# Designing a minibinder against ribosomal protein uL14c

The target is uL14c, a protein of the chloroplast ribosome's large subunit. Its site consists of strands and neighboring loops, where nonpolar side chains lie among charged ones.

Target sequence: MIQPQTLLNVADNSGARELMCIRIIGASNRRYAHIGDVIVAVIKKAVPNTPLERSEVIRAVIVRTCKELKRENGMIIRYDDNAAVVIDQEGNPKGTRIFGAIARELRQLNFTKIISLAPEVL

Starting binder, 72 residues: PEPRVNTEAFPFAAMSDGELREFFEATFRAYMASNGGRASPEQAERFIQQFREKVSERRLEMMRRWAARLMQ

The predicted pose of the binder on its target:
């Protein structure tokens, strides 16, 4: 379950490697973030010599979660980690590549650019 | 290094005052946590000044009040 203080892998090549969630963005101010939720996060690990730096506060969208999802066909899916993609104010990815599988629900949530960059959509 | 907010990533003008408060408090708490759990008045003002070109003077004054409460 993703909440403030949860560490997340970064599923893109933006330069960030690990994030810590500090707030879930939304009117509900929910206790847990789900696939497609946008979070405020702080960068805990970053690749050297990139525009993104450790301790920078950024915006990210959840693309994988360890929490089980029950889909309409009765299938239960769960990802191996909690992961996010760094985004700009308009929801566009900062990176040019997505690593690993991401949730197909992101398409209906209008993250089509992220979907197009992903190697696998489950 | 001192935490900084990527202010270009967030739509501050579209946030309500309540949304801005929640954003500010969460980020300022993260700042304080990286700074030994506290901030001096000068450090708080430097943190707040990151927003100066993105929010109104009224909202900057609100941030000063929110920070002061959190520093107690």
């Amino acid at each position: 379950m993703i909440q403030p203080q949860t560490l997340l892998n970064v599923a893109d090549n933006s330069g960030a490697r690990e994030l810590m969630c500090i707030r879930i963005i939304g009117a509900s101010n929910r206790r847990y973030a789900h696939i497609g939720d946008v979070i405020v996060a702080v960068i805990k690990k970053a690749v050297p010599n990139t525009p993104l730096e450790r301790s920078e506060v950024i915006r990210a969208v959840i693309v994988r979660t360890c929490k089980e999802l029950k889909r309409e066909n009765g299938m239960i899916i769960r990802y191996d980690d909690n992961a996010a993609v760094v985004i700009d104010q308009e929801g566009n990815p900062k990176g040019t590549r997505i690593f690993g599988a991401i949730a197909r629900e992101l398409r209906q949530l209008n993250f089509t650019k992220i979907i197009s960059l992903a190697p696998e959509v489950l | 290094p001192e935490p900084r907010v990527n202010t270009e990533a967030f739509p501050f003008a579209a946030m309500s005052d309540g949304e801005l408060r929640e954003f500010f408090e969460a980020t300022f708490r993260a700042y304080m946590a990286s700074n030994g759990g506290r901030a001096s008045p000068e450090q708080a003002e430097r943190f707040i000044q990151q927003f100066r070109e993105k929010v109104s003077e009224r909202r900057l004054e609100m941030m000063r009040r929110w920070a002061a409460r959190l520093m107690q």

Every structure and binding outcome here is computed, not measured.

The binder's N-terminal loop runs along target V57, with backbone hydrogen bonds from R4 and N6, while binder F10 rests on target V40, I58 and R59. The binder's first helix meets target I22, R23 and V40. Each candidate modifies the incumbent, the best design so far.

## E8A and E22K

With E8A and E22K, predicted binding is greatly weakened, and no reliable pose emerges. In the incumbent, loop residue E8 only grazes target Q89, while helix residue E22 forms a salt bridge with target R23. Lysine could repel that arginine, but either substitution may be responsible.

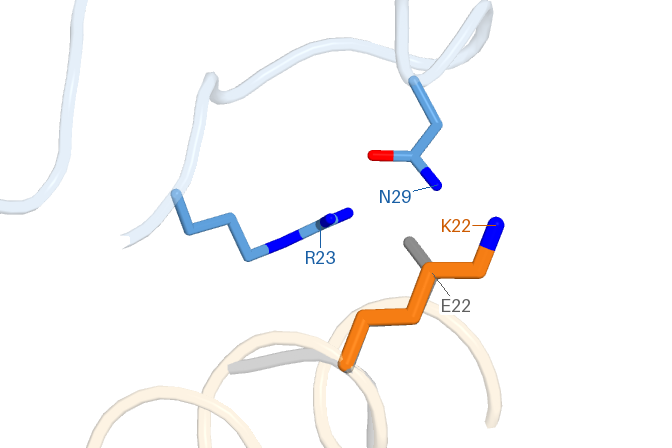
E22K overlaid on the incumbent's pose near target R23 and N29, with the old side chain gray, the new orange and target residues blue. Each close-up shows one of several predicted models, with close polar atoms joined by dashes; the text goes by what most predictions agree on, which may be fewer bonds.

## A9W

The A9W candidate is predicted to bind far worse than the incumbent. The loop alanine lightly touches target R59, I87, D88 and Q89. Tryptophan yields no dependable pose, perhaps because its rigid rings are too large for this space.

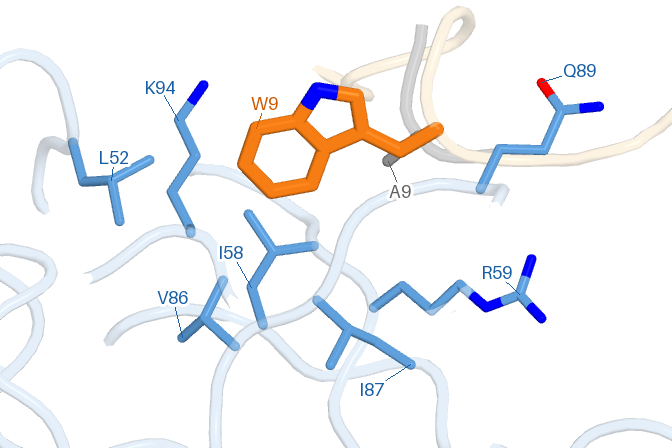
A9W among target I58, R59, I87, Q89 and K94.

## R4K and E22V

The binder with R4K and E22V badly underperforms the incumbent in prediction. Loop residue R4 forms salt bridges with target E53 and E56. Lysine keeps the charge with shorter reach, while valine cannot pair with target R23. Without a credible pose, their effects remain entangled.

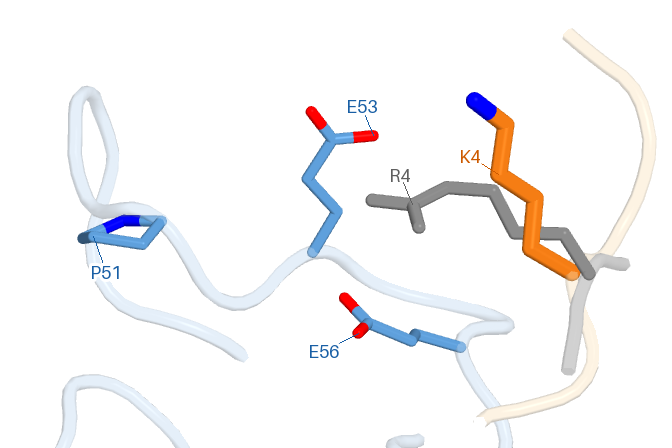
R4K overlaid on the incumbent's pose near target P51, E53 and E56.

## R4N and A26K

Computationally, the binder carrying R4N and A26K compares very unfavorably with the incumbent. Asparagine removes the charge facing target E53 and E56, and lysine replaces a small helix residue lying against target R23. Crowding or repulsion there is plausible, but the placement is too uncertain to tell.

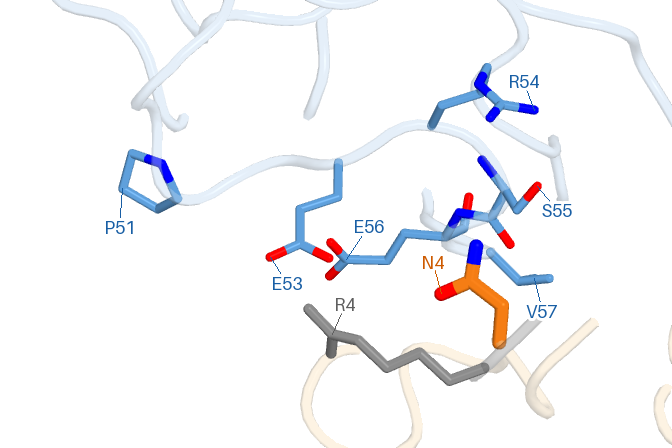
R4N overlaid on the incumbent's pose near target E53, S55, E56 and V57.

## E8Y

Relative to the incumbent, E8Y is predicted to strongly disfavor complex formation. No trustworthy pose remains. The glutamate's faint contact with target Q89 does not explain so large an effect from a single substitution.

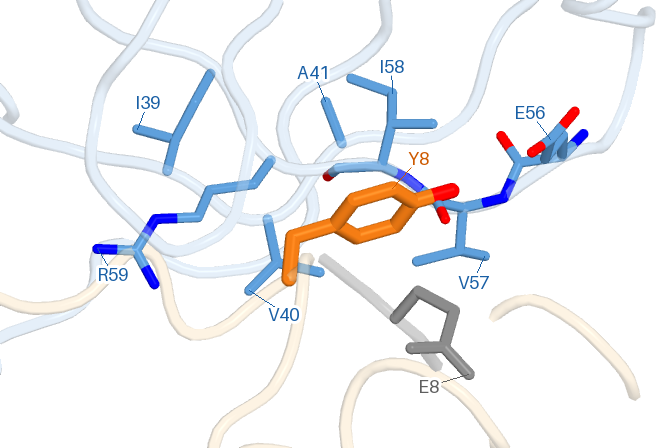
E8Y overlaid on the incumbent's pose near target V40, V57, I58 and R59.

## E8R and F10M

Predicted binding falls sharply with E8R and F10M, and the complex cannot be placed reliably. Arginine reverses the charge at binder position 8, while methionine removes the ring resting on target V40, I58 and R59. Either could be costly.

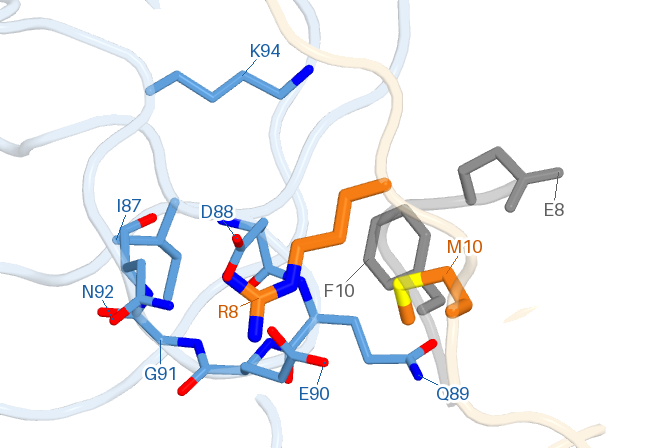
F10M and E8R overlaid on the incumbent's pose near target D88, Q89 and K94.

## N6I and A26D

The N6I and A26D candidate is judged far worse in predicted binding. Isoleucine cannot reproduce the side-chain hydrogen bond from binder N6 to target E56. Aspartate might attract target R23 but could destabilize the binder's helix. No firm pose is available to test these ideas.

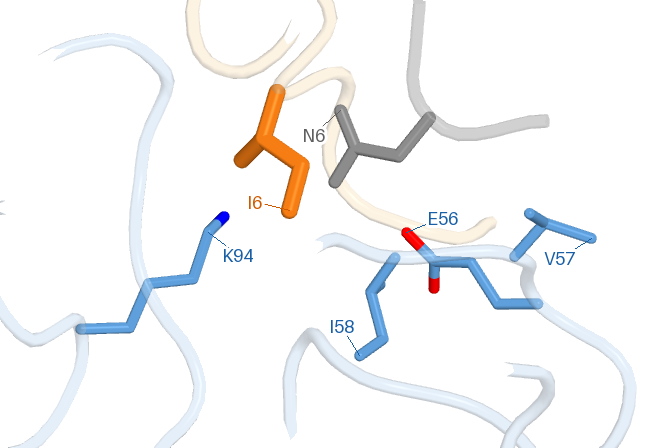
N6I overlaid on the incumbent's pose near target E56, V57, I58 and K94.

## Q49M

The binder with Q49M roughly matches the incumbent in prediction and is not retained. Position 49, in the second helix, makes no steady target contact as glutamine or methionine.

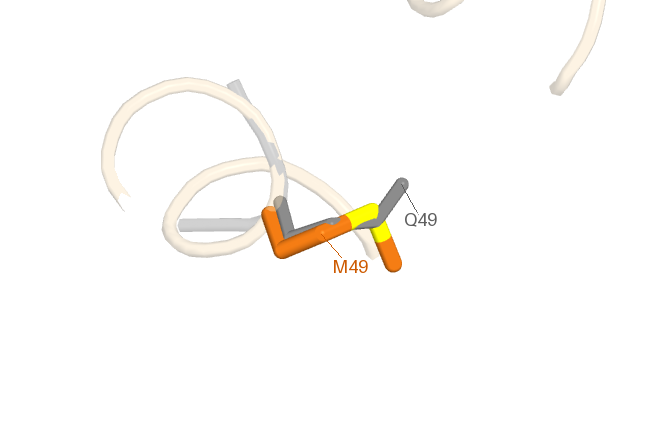
Q49M, with no target residue near enough to show.

## E8L and E22D

Computationally, the binder carrying E8L and E22D binds much less favorably, without a reliable pose. Leucine removes the loop's negative charge near target Q89, and aspartate shortens the side chain reaching toward target R23. Since E8Y alone is damaging, position 8 could account for this loss too.

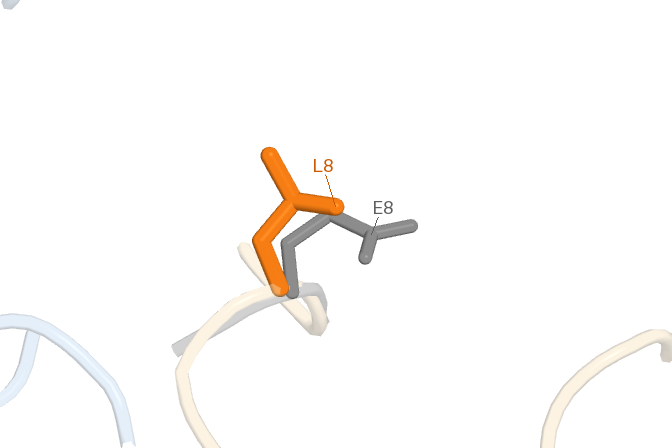
E8L overlaid on the incumbent's pose, with no target residue near enough to show.

## A9L and I48V

Together, A9L and I48V are predicted to strongly favor complex formation, and this candidate becomes the incumbent. Where alanine made only light contact, L9 packs against target I58, D88 and K94 and forms a backbone hydrogen bond with Q89. Binder E8 also gains a backbone hydrogen bond to Q89.

Leucine may fill a space that alanine underfills and tryptophan overcrowds. Position 48, in the second helix, has no steady target contact before or after, so the contacts point toward A9L, although the pair is never separated.

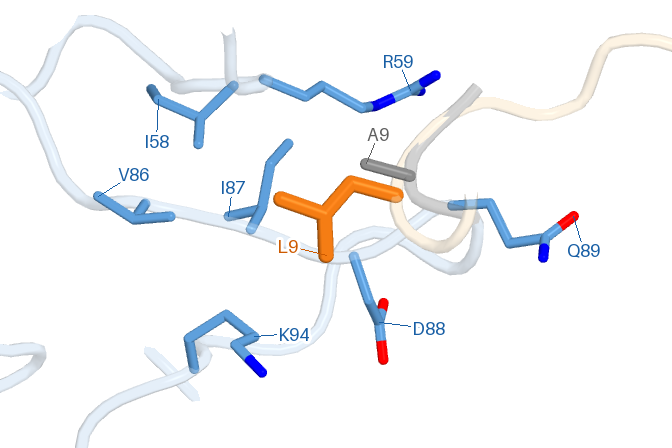
A9L among target I58, R59, D88, Q89 and K94.

## T27V and A39V

Predicted binding improves with T27V and A39V, and both carry forward. In the first helix, T27 brushes target I22, V40 and V57, while V27 brushes V40 and V57. Exchanging a hydroxyl for a methyl may suit these nonpolar neighbors. Loop position 39 stays without steady target contact, and binder E8 loses its hydrogen bond to target Q89, so the contacts do not clearly explain the gain.

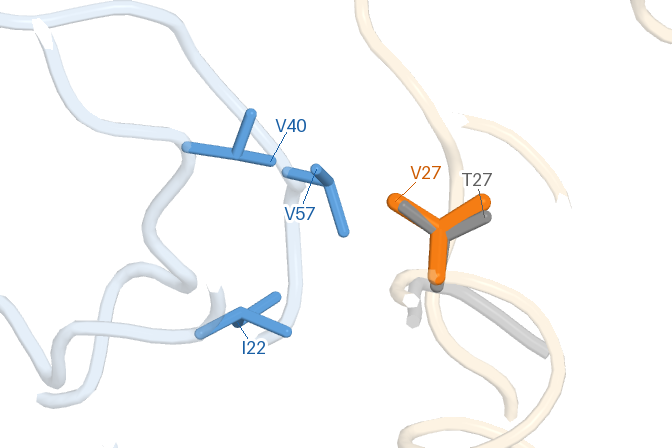
T27V beside target I22, V40 and V57.

## Q49M on the updated incumbent

In this background, Q49M is judged about equivalent in predicted binding. Neither side chain engages the target steadily, and the incumbent keeps its glutamine.

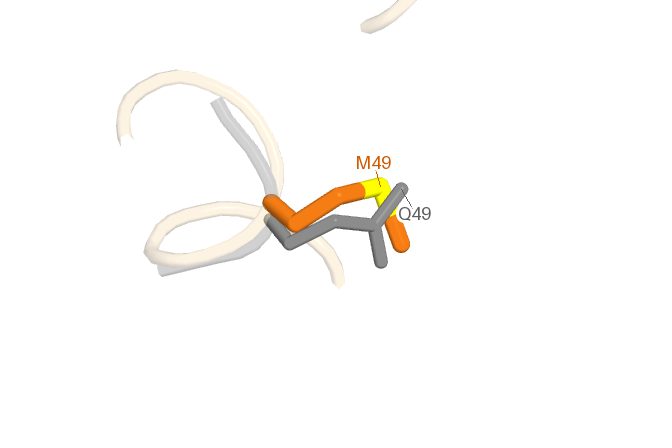
Q49M, with no target residue close enough to draw.

## P3L

The binder with P3L is predicted to outbind the incumbent and replaces it. Proline only skims target S55 and V57, whereas leucine packs against V42 and V57. Binder P1 also settles against target R54 and makes a backbone hydrogen bond to S55. Leucine probably covers the valines better, and removing proline's ring constraint may let the terminus lie closer.

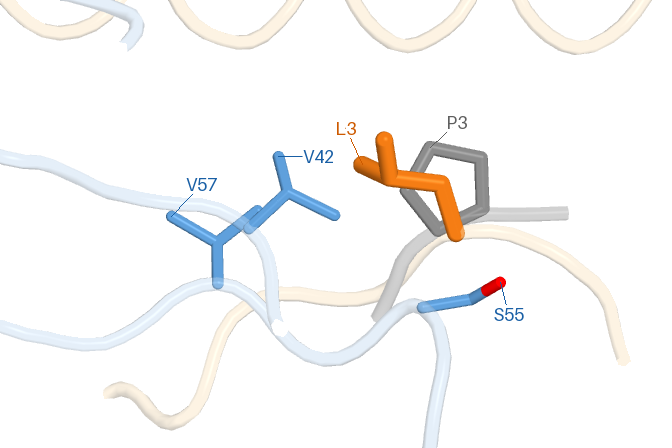
P3L beside target V42, S55 and V57.

## E22I and F23A

Computationally, the binder carrying E22I and F23A compares unfavorably with the incumbent. Isoleucine still touches target R23 but loses the salt bridge, and alanine gives up phenylalanine's contact with target V40. Binder L3 and V5 also lose packing on target V42 and V57, respectively. New contacts elsewhere, including binder V27 against target V57, apparently do not compensate.

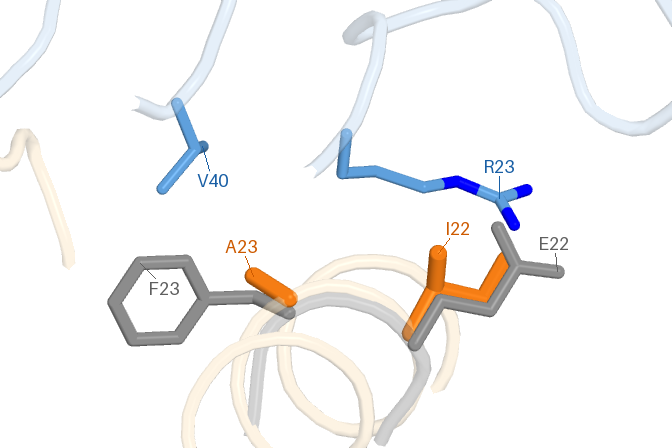
E22I and F23A beside target R23 and V40.

## L9N and F23D

Relative to the incumbent, L9N and F23D are predicted to strongly disfavor complex formation. Binder N9 gains hydrogen bonds to target R59 and K94 but loses leucine's packing on I58. Binder D23 trades contact with target V40 for a salt bridge to R23, and binder F10 loses its packing on target V57. The added polar bonds seem a poor exchange for nonpolar burial, though neither substitution is isolated.

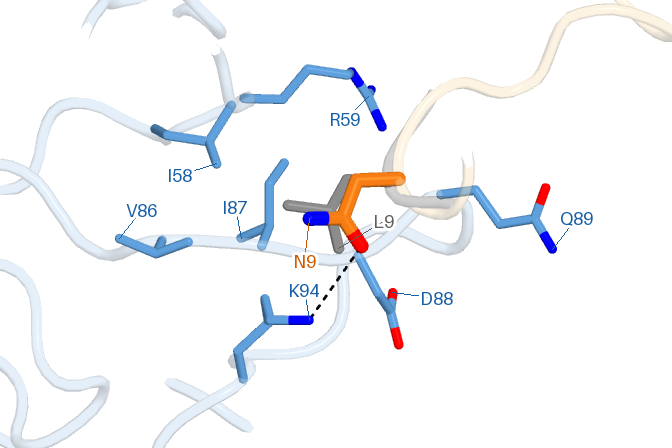
L9N among target I58, R59, D88, Q89 and K94.

## L9R

Predicted binding is greatly weakened by L9R alone. Arginine retains packing on target I58 and the backbone bond to Q89, but loses contact with D88 and brings positive charge close to K94. Binder L3 also slips off target V42. Repulsion from K94 is a plausible cause, consistent with a preference for an uncharged, moderately sized side chain.

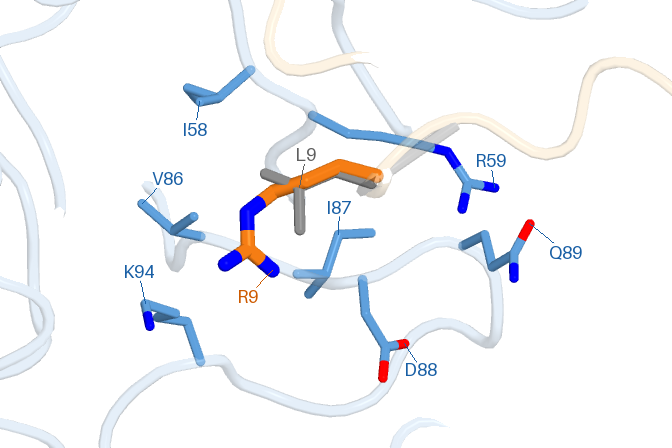
L9R among target I58, R59, D88, Q89 and K94.

## R4M

The R4M candidate is judged about equivalent in predicted binding, and the incumbent stays. Methionine loses the salt bridges to target E53 and E56 but keeps the backbone hydrogen bonds to S55 and V57. Binder L3 loses its packing on target V42. Backbone pairing may matter more than charge here, and the earlier losses with R4K and R4N may reflect their partner substitutions or the different background.

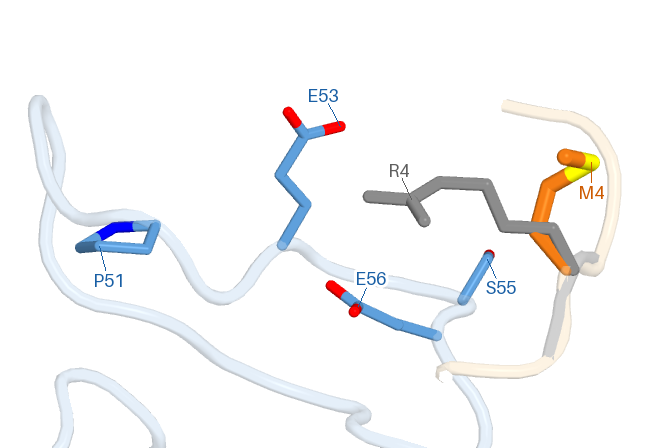
R4M near target P51, E53, S55 and E56.

## The resulting design

The best design carries P3L, A9L, T27V, A39V and I48V. Its interface is modelled confidently, and its predicted binding is far better than the starting binder's.

Final sequence: PELRVNTELFPFAAMSDGELREFFEAVFRAYMASNGGRVSPEQAERFVQQFREKVSERRLEMMRRWAARLMQ

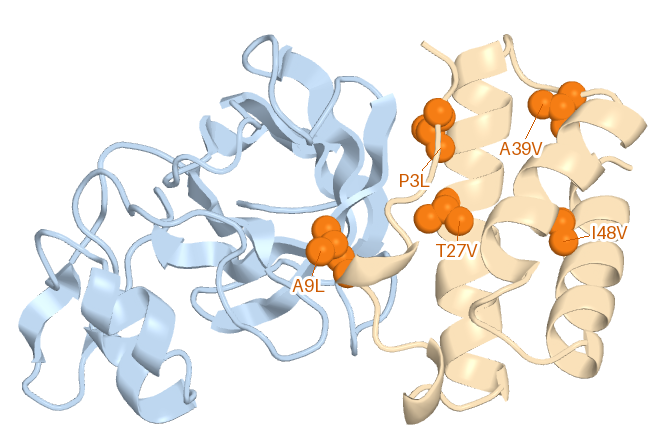
The final complex, with the target pale blue, the binder pale orange and side chains that differ from the start as orange spheres.

## What this target wants

The predictions favor a binder loop whose backbone bonds to target S55, V57 and Q89, supported by nonpolar side chains: leucine at position 3 against target V42 and V57, and leucine at position 9 against target I58. Binder F10 covers target V40, V57, I58 and R59, and binder N6 bonds to target E56, though neither is tested alone. Binder R4's charge appears dispensable in the final background.

On the first helix, the favored arrangement places E22 and a small A26 against target R23, F23 against target V40, and V27 and A30 against target I22. This evidence comes from contacts and paired substitutions.

The predictions argue against tryptophan or arginine at binder position 9, and against trading nonpolar packing for polar bonds at positions 9 and 23 together. They also favor keeping binder E8: despite its sparse contacts, every candidate replacing it fares far worse.